Mutating a minibinder against a whitefly phosphatidylethanolamine-binding protein

The target, phosphatidylethanolamine-binding protein from Bemisia tabaci: MWKSQFCSRCLVAKFLFSFFLFMQTAHGLRPRNLTREERDSAILKFRIIPDIIKKLPEHHIHVEFLKEYIPMYGNRLEAHKLVHAPVKIRWPFSFRKYYTLIMIDPDVPSARNPKKRAHLQWLVVNIKANWVLIAQELAKYVRADPGEGTGFHRIVFFVFEQPNGIMKFSETNYNNAKDSDCRFHFSVENFVRKYNLSDPHAVNFFITRWKLIPTTRAHLIQ

The starting binder, 86 residues long: DEDPAVRVLIRAVRRRWGPSRAARRLVRAMRRAYRRARRGDDDADDGDGFDEGDLSEEDILELQKNRSAMSSEDAEEARRARRRRR

The two are predicted to dock like this:
């Protein structure tokens, strides 16, 4: 039995919000660009603030994977399709500045119980302009791979401005295949503090969850 | 009359990928971005910046597979070149 008028208004808000999410994912179309207000609202709604950063970024990161899978502030993407690093990645830059790009999954093992927050997916430093392809890769791209039964994971991209142009970074172990734990407990806040990086220059994110993959696709995961 | 740091990066691209089509297209895109920046077009709030759009998906995958991370030596050379501009 329904409670009073509160259920009606709550139901309408949930319907409008669900329709918006459906439009972003169901058609396989390139997502529309969002306004600054829409981006800021999504960052707060998905709790990128305060879970990971404390200030709203000034800019957007355009991230585009093969086959036009494009993160847009909380849309659903299928992780198993994102094998290769983004083919386009752009943000507003000054040619006099250098940038750091960080990709994480903060929801490890799950959003409800994030005891290993965060898993480092990709780390590129000393980026001039947004020339990511030729910059120093401290951690190779690893596609999102949320565990079965762990619900939705946020997959978040950050760009930070470096304070001293090209800098020396001490991290050398993230690509060690024999150390499967080295990418867990990565702290964006601690990394930013260690290198005196800026407040967030740009942010983007998507959500994804485990999906059963037909057997014939198992060889593509390698 | 290019920025010394840009010259170092272009040299690194050519060293790593040689005369490949992907590398030539990448160098053209880098030079285009630099020329745009020198003319005063670059730091506009337009959000476009460097655009790999001239590169095909195949070109980008090839560059990613043979990715030439900036070595410590290349980073140091670019840093020295930047400082000498004083």
């Amino acid at each position: 039995m329904w409670k009073s008028q509160f259920c009606s208004r709550c139901l309408v808000a949930k319907f409008l919000f669900s329709f918006f999410l459906f439009m972003q994912t169901a058609h396989g179309l390139r997502p529309r660009n969002l306004t600054r207000e829409e981006r800021d609202s999504a960052i707060l709604k998905f709790r990128i603030i305060p879970d990971i950063i404390k200030k709203l970024p000034e800019h957007h990161i355009h991230v585009e994977f093969l086959k036009e899978y494009i993160p847009m502030y909380g849309n659903r993407l299928e992780a198993h399709k994102l094998v290769h690093a983004p083919v386009k990645i752009r943000w507003p830059f000054s040619f006099r500045k250098y940038y750091t790009l960080i990709m994480i999954d903060p929801d490890v093992p799950s959003a409800r119980n994030p005891k290993k927050r965060a898993h480092l997916q990709w780390l590129v430093v000393n980026i001039k302009a947004n020339w990511v392809l030729i910059a120093q890769e401290l951690a190779k791209y690893v596609r999102a791979d949320p565990g079965e039964g762990t619900g939705f994971h946020r997959i978040v991209f950050f760009v930070f401005e470096q304070p001293n142009g090209i800098m020396k970074f001490s991290e050398t172990n993230y690509n060690n295949a024999k150390d499967s734990d080295c990418r867990f407990h990565f702290s964006v806040e601690n990394f930013v503090r260690k290198y005196n990086l800026s407040d967030p220059h740009a942010v983007n994110f998507f959500i994804t969850r485990w999906k059963l993959i037909p057997t014939t696709r198992a060889h593509l995961i390698q | 009359d290019e920025d010394p740091a840009v010259r170092v990066l272009i040299r690194a691209v050519r060293r790593r990928w040689g005369p490949s089509r992907a590398a030539r297209r990448l160098v053209r895109a880098m030079r285009r971005a630099y020329r745009r920046a020198r003319r005063g077009d670059d730091d506009a709030d337009d959000g476009d910046g460097f655009d790999e759009g001239d590169l095909s998906e195949e070109d980008i995958l090839e560059l990613q597979k043979n990715r030439s991370a900036m070595s410590s030596e290349d980073a140091e050379e670019a840093r020295r070149a930047r400082r000498r501009r004083r």

The site on the target includes a short helix carrying L133 and I134, with W131 and K128 in the loop before it and E137 in the strand after it. Nearby are a loop bearing F95 and Y98, a patch formed by L66, H84 and V87, and another loop carrying I166. Binder helices 1 and 2 lie against F95, W131 and I134, helix 3 covers L133 and the L66 patch, and helix 4 reaches Y98 and I166.

All structures here, and all verdicts on binding, come from computation rather than measurement. Mutations are always in the binder, and each candidate is made from the best design so far, called the parent.

1. R67W versus the parent: the candidate is predicted to bind more weakly. Binder R67, in the loop after helix 3, forms a salt bridge with target E137, hydrogen bonds to the backbone of V132 and lies against L133. Tryptophan touches target W122, V132, L133 and E137 and finds a backbone hydrogen bond at L133, but it cannot pair charges. The ring apparently fails to make up for what arginine supplies, and the parent stays.

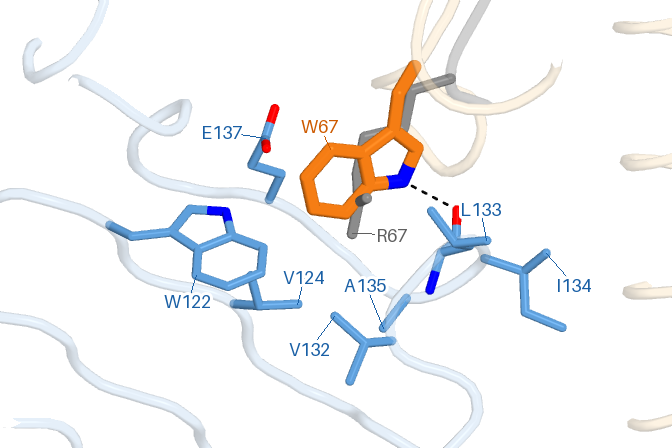
R67W beside target W122, V132, L133 and E137, with the old side chain gray, the new one orange and target residues blue. Throughout, dashed lines are the polar contacts of just the one model drawn; only those that persist from model to model count as bonds in the text.

2. For F50M, the prediction is no change from the parent. Binder F50 sits in the long loop between helices 2 and 3 and rests against target W131. The more flexible methionine makes no lasting contact with the target, so this aromatic pairing seems dispensable. The mutation is not kept.

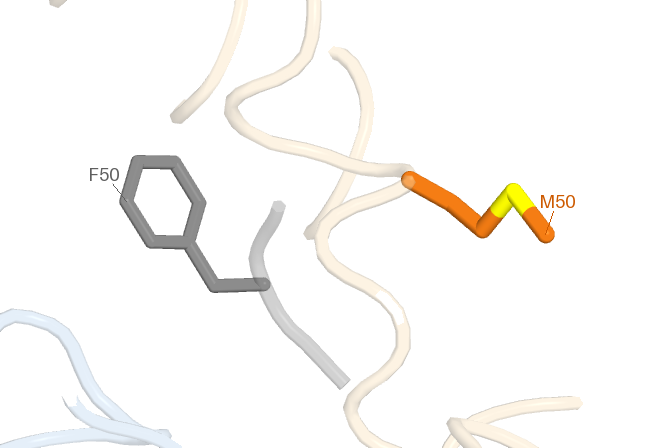
F50M, with the old binder laid onto the new pose and no target residue close enough to be drawn.

3. With L61A and L63Q together, the candidate is expected to bind far less strongly than the parent. Both leucines belong to binder helix 3, where L61 meets target L66 and H84, and L63 meets target L133. Alanine removes most of one nonpolar side chain and glutamine makes the other polar. The model can no longer place the binder reliably, so there are no new contacts to read. Helix 3 is probably an anchor, though the loss cannot be assigned to either mutation alone. Both are dropped.

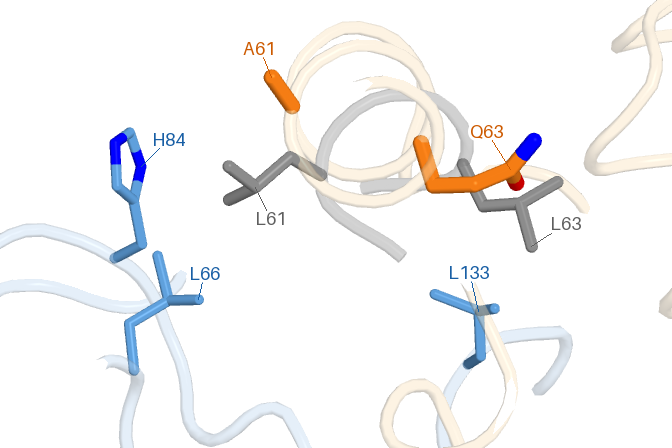
L61A and L63Q with target L66, H84 and L133.

4. The E57I and S68D candidate parallels the parent in predicted binding. In binder helix 3, E57 lies against target L66, whereas isoleucine leans on V87 instead. Loop residue S68 only grazes target L133, I134 and A135, and aspartate has no consistent partner. Trading one nonpolar contact for another and giving up a marginal one plausibly amounts to little. The parent stays.

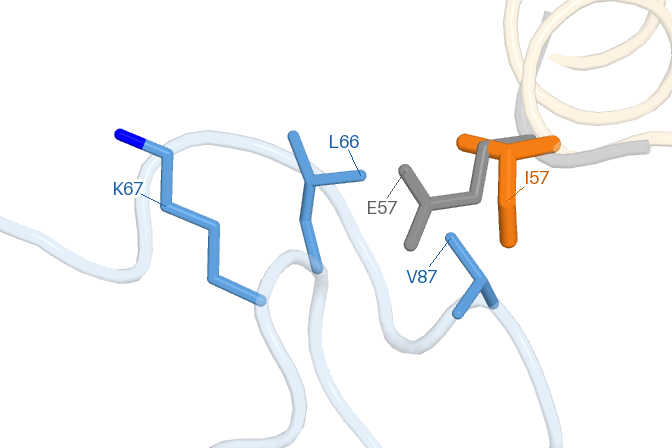
E57I with target L66, K67 and V87.

5. L9I with R67K is predicted to be unfavorable for binding. Binder L9, in helix 1, reaches target K128, W131 and I134, while isoleucine, which branches closer to the backbone, reaches only I134. Lysine at binder position 67 keeps the positive charge but holds none of arginine's contacts, including the salt bridge to target E137. Even conservative swaps can shed contacts, and either could explain the decline. Neither is kept.

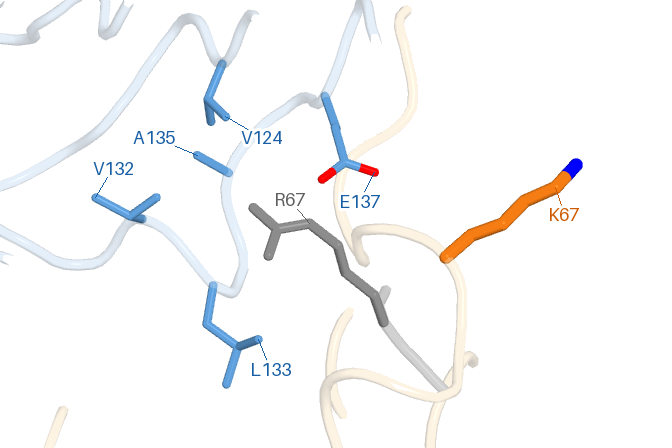
R67K with target V132, L133, A135 and E137.

6. The computed effect of A5E with A75L is favorable. Both alanines are barely in reach of the target. In binder helix 1, the new E5 hydrogen bonds to and lies against target Y98, and forms a salt bridge with K128. In helix 4, L75 fits against target N126 and I166. Binder D42 and R82 also gain hydrogen bonds to the target backbone at F95 and R96, respectively, while binder V6 loses target K128, L9 loses I134 and F50 loses W131. The gain likely comes from longer side chains that match their surroundings, acid by lysine and leucine by isoleucine, though their shares are unknown. This becomes the parent.

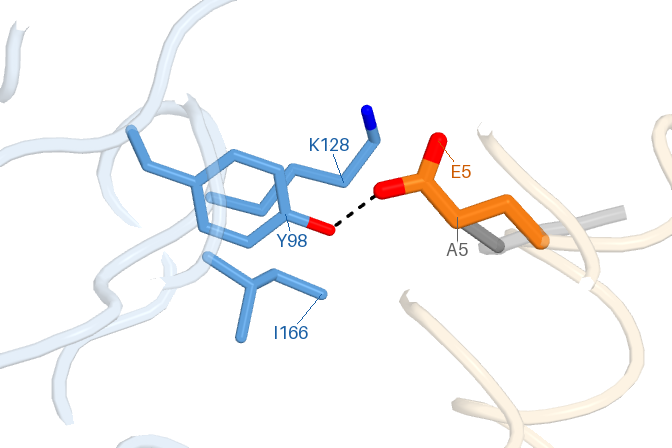
A5E with target Y98, K128 and I166.

7. W17I with R67N versus the parent: the two are predicted to bind about equally. Binder W17, in helix 1, loses its contact with target I134 on becoming isoleucine, and asparagine keeps none of R67's contacts. However, binder S68 now hydrogen bonds to the backbone of target L133, and binder M70 pairs its backbone with I134 and A135. These bonds may compensate, so arginine is not indispensable in every setting. The parent stays.

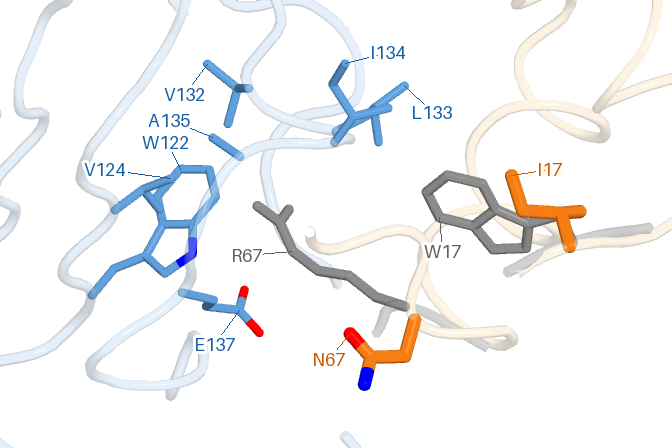
R67N and W17I with target V132, L133, I134 and E137.

8. For I60V with R82E, the model shows no real change from the parent. Valine in binder helix 3 keeps isoleucine's contacts with target V87 and L133. In helix 4, glutamate gives up R82's contacts with target R96 and Y98, but also ends its closeness to the like-charged K128. It instead touches target G165 and hydrogen bonds to the I166 backbone. Binder R16 and R79 gain backbone hydrogen bonds to the target, while D42 loses one and L75 comes away from target N126 and I166. The exchanges appear to cancel, and neither mutation is kept.

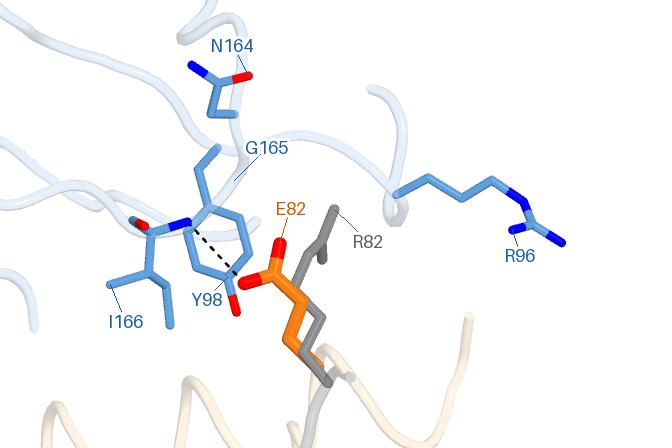
R82E with target R96, Y98, G165 and I166.

9. Carrying A33V and E57R, the candidate is expected to bind about as strongly as the parent. Valine in binder helix 2 extends alanine's contact with target W131 to F93 and F95, and binder F50 regains W131. Arginine at binder position 57 turns a likely repulsion from target E64 into a salt bridge and adds V87, but comes close to the positive K88. With both charges nearby, neither sign may be ideal there. The contacts do not explain why the extra packing brings no gain. The parent stays.

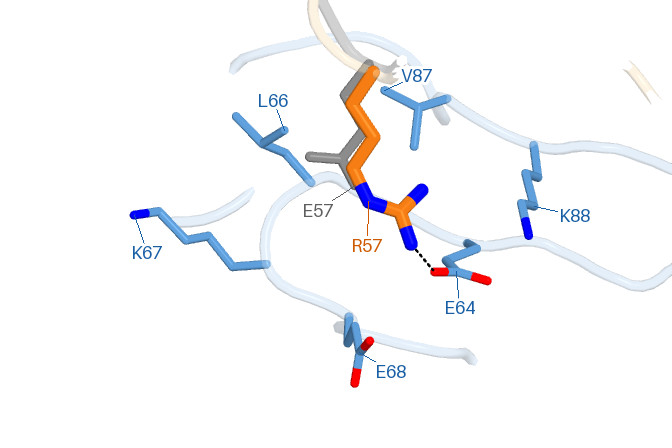
E57R with target E64, L66, V87 and K88.

10. The A44G candidate matches the parent in modelled binding. Binder A44, in the long loop, has no persistent target contact, and glycine only brushes target P92, F93 and S94. The lost methyl group seems to have had little to do, and the mutation is not kept.

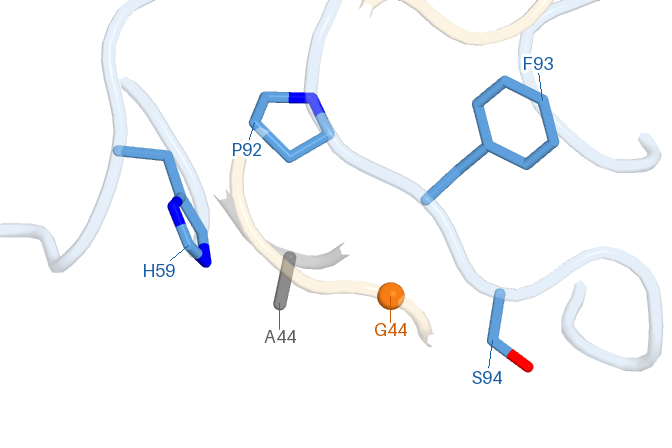
A44G with target P92, F93 and S94.

11. L26I with L63V is predicted to be neutral for binding. In binder helix 2, L26 hardly reaches target I134, while isoleucine settles against both L133 and I134. Valine at binder position 63 still meets target L133. Binder F50 regains target W131, and R67 loses a hydrogen bond to the A135 backbone. Position 63 thus appears to tolerate a smaller side chain that is still nonpolar, at least in this pairing. The parent stays.

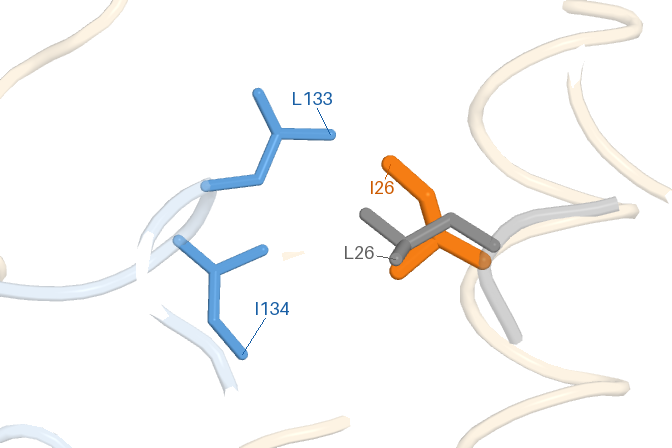
L26I with target L133 and I134.

12. The effect of Y34D on predicted binding is favorable. Binder Y34, in helix 2, lies against target F95, which aspartate scarcely touches. Elsewhere, binder V6 and F50 gain contact with target W131, and D42 loses a hydrogen bond to the F95 backbone. Removing the bulky ring may let the binder settle better around W131, but the local contacts alone do not explain the gain. Y34D joins A5E and A75L in the new parent.

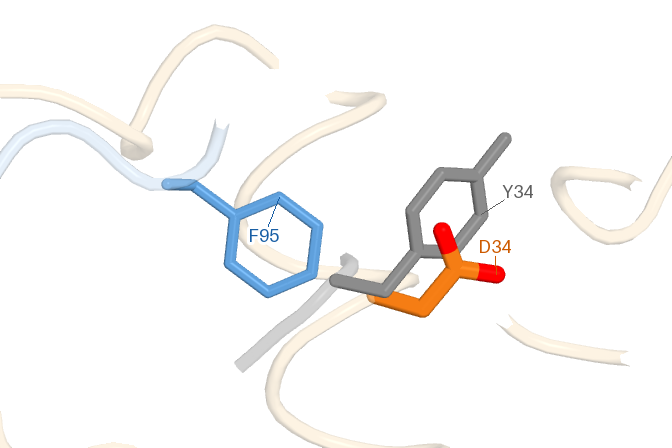
Y34D with target F95.

13. D46E versus the parent: predicted binding is about the same. Binder D46, in the long loop, just skims target R90 and P92. The longer glutamate rests on P92 but forms no salt bridge with R90. This small contact seems to add little, and the parent stays.

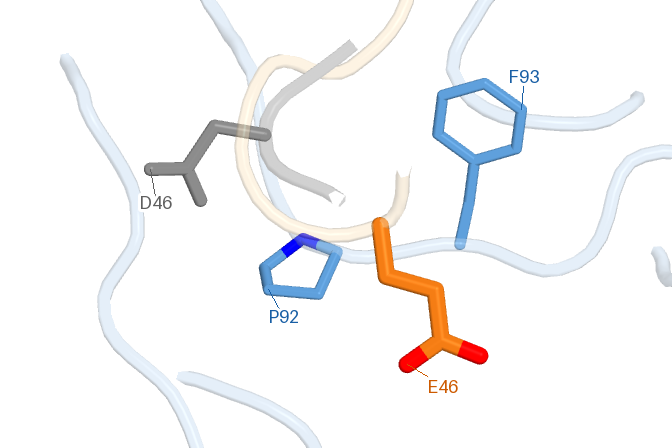
D46E with target P92 and F93, with the old binder laid onto the new pose.

14. For A44G and D46E combined, the prediction is again no change. In this parent, binder A44 makes a backbone-to-backbone hydrogen bond with target F93. Glycine preserves it, as suits a bond that needs no side chain. Binder E46 touches target H60 and P92 without evident benefit, and neither mutation is kept.

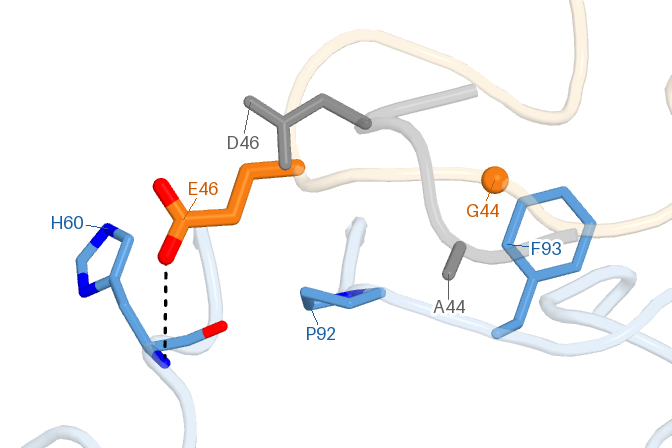
D46E and A44G with target H60, P92 and F93.

15. With D45S and E52Q, the candidate is expected to bind about as well as the parent. Binder position 45, in the long loop, stays at the fringe of target P92 with either residue. Binder E52 forms salt bridges with target K88 and R90, which neutral glutamine loses, and binder V6 also loses target W131. Those bridges may be worth little because water competes for charges on a flexible loop. The parent stays.

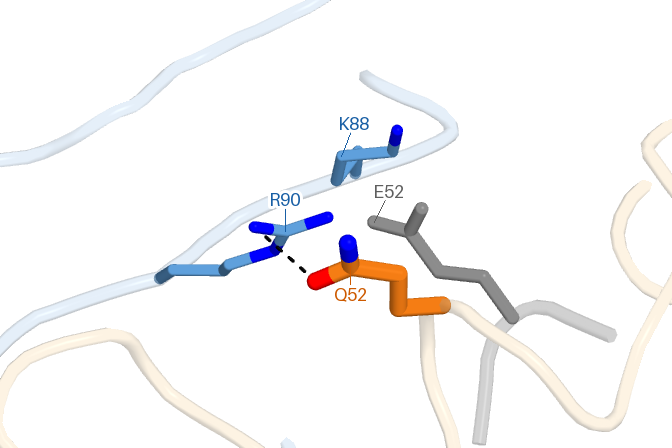
E52Q with target K88 and R90.

The best design is candidate 12, carrying A5E, Y34D and A75L. It is predicted to bind far better than the starting binder, and its interface is modelled with confidence.

Its sequence: DEDPEVRVLIRAVRRRWGPSRAARRLVRAMRRADRRARRGDDDADDGDGFDEGDLSEEDILELQKNRSAMSSEDLEEARRARRRRR

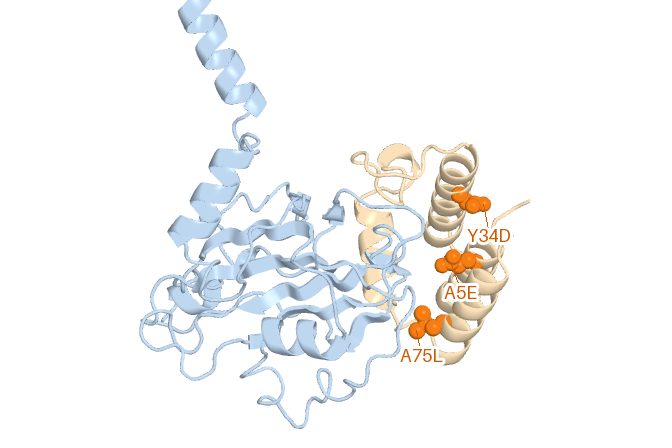
The whole final complex, with the target pale blue, the binder pale orange and side chains that differ from the start as orange spheres.

For this target, the predictions favor nonpolar cover over F95, W131 and I134, supplied by binder V6, L9, V13, M30 and their neighbors. They also favor a nonpolar face on binder helix 3, with position 60 on target V87, L61 on L66 and H84, and position 63 on L133. Valine is tolerated at 60 and 63. At the edges, the favored combination is glutamate at binder position 5, facing target Y98 and K128, with leucine at 75, facing N126 and I166. Aspartate is preferred to tyrosine at binder position 34, and arginine is a reasonable default at 67, opposite target E137.

The predictions argue most strongly against removing both helix 3 leucines in favor of small or polar residues, and also against R67W and the L9I and R67K pair. The substitutions tried at binder position 57 and in the long loop leave predicted binding about level, even where they add or remove a salt bridge.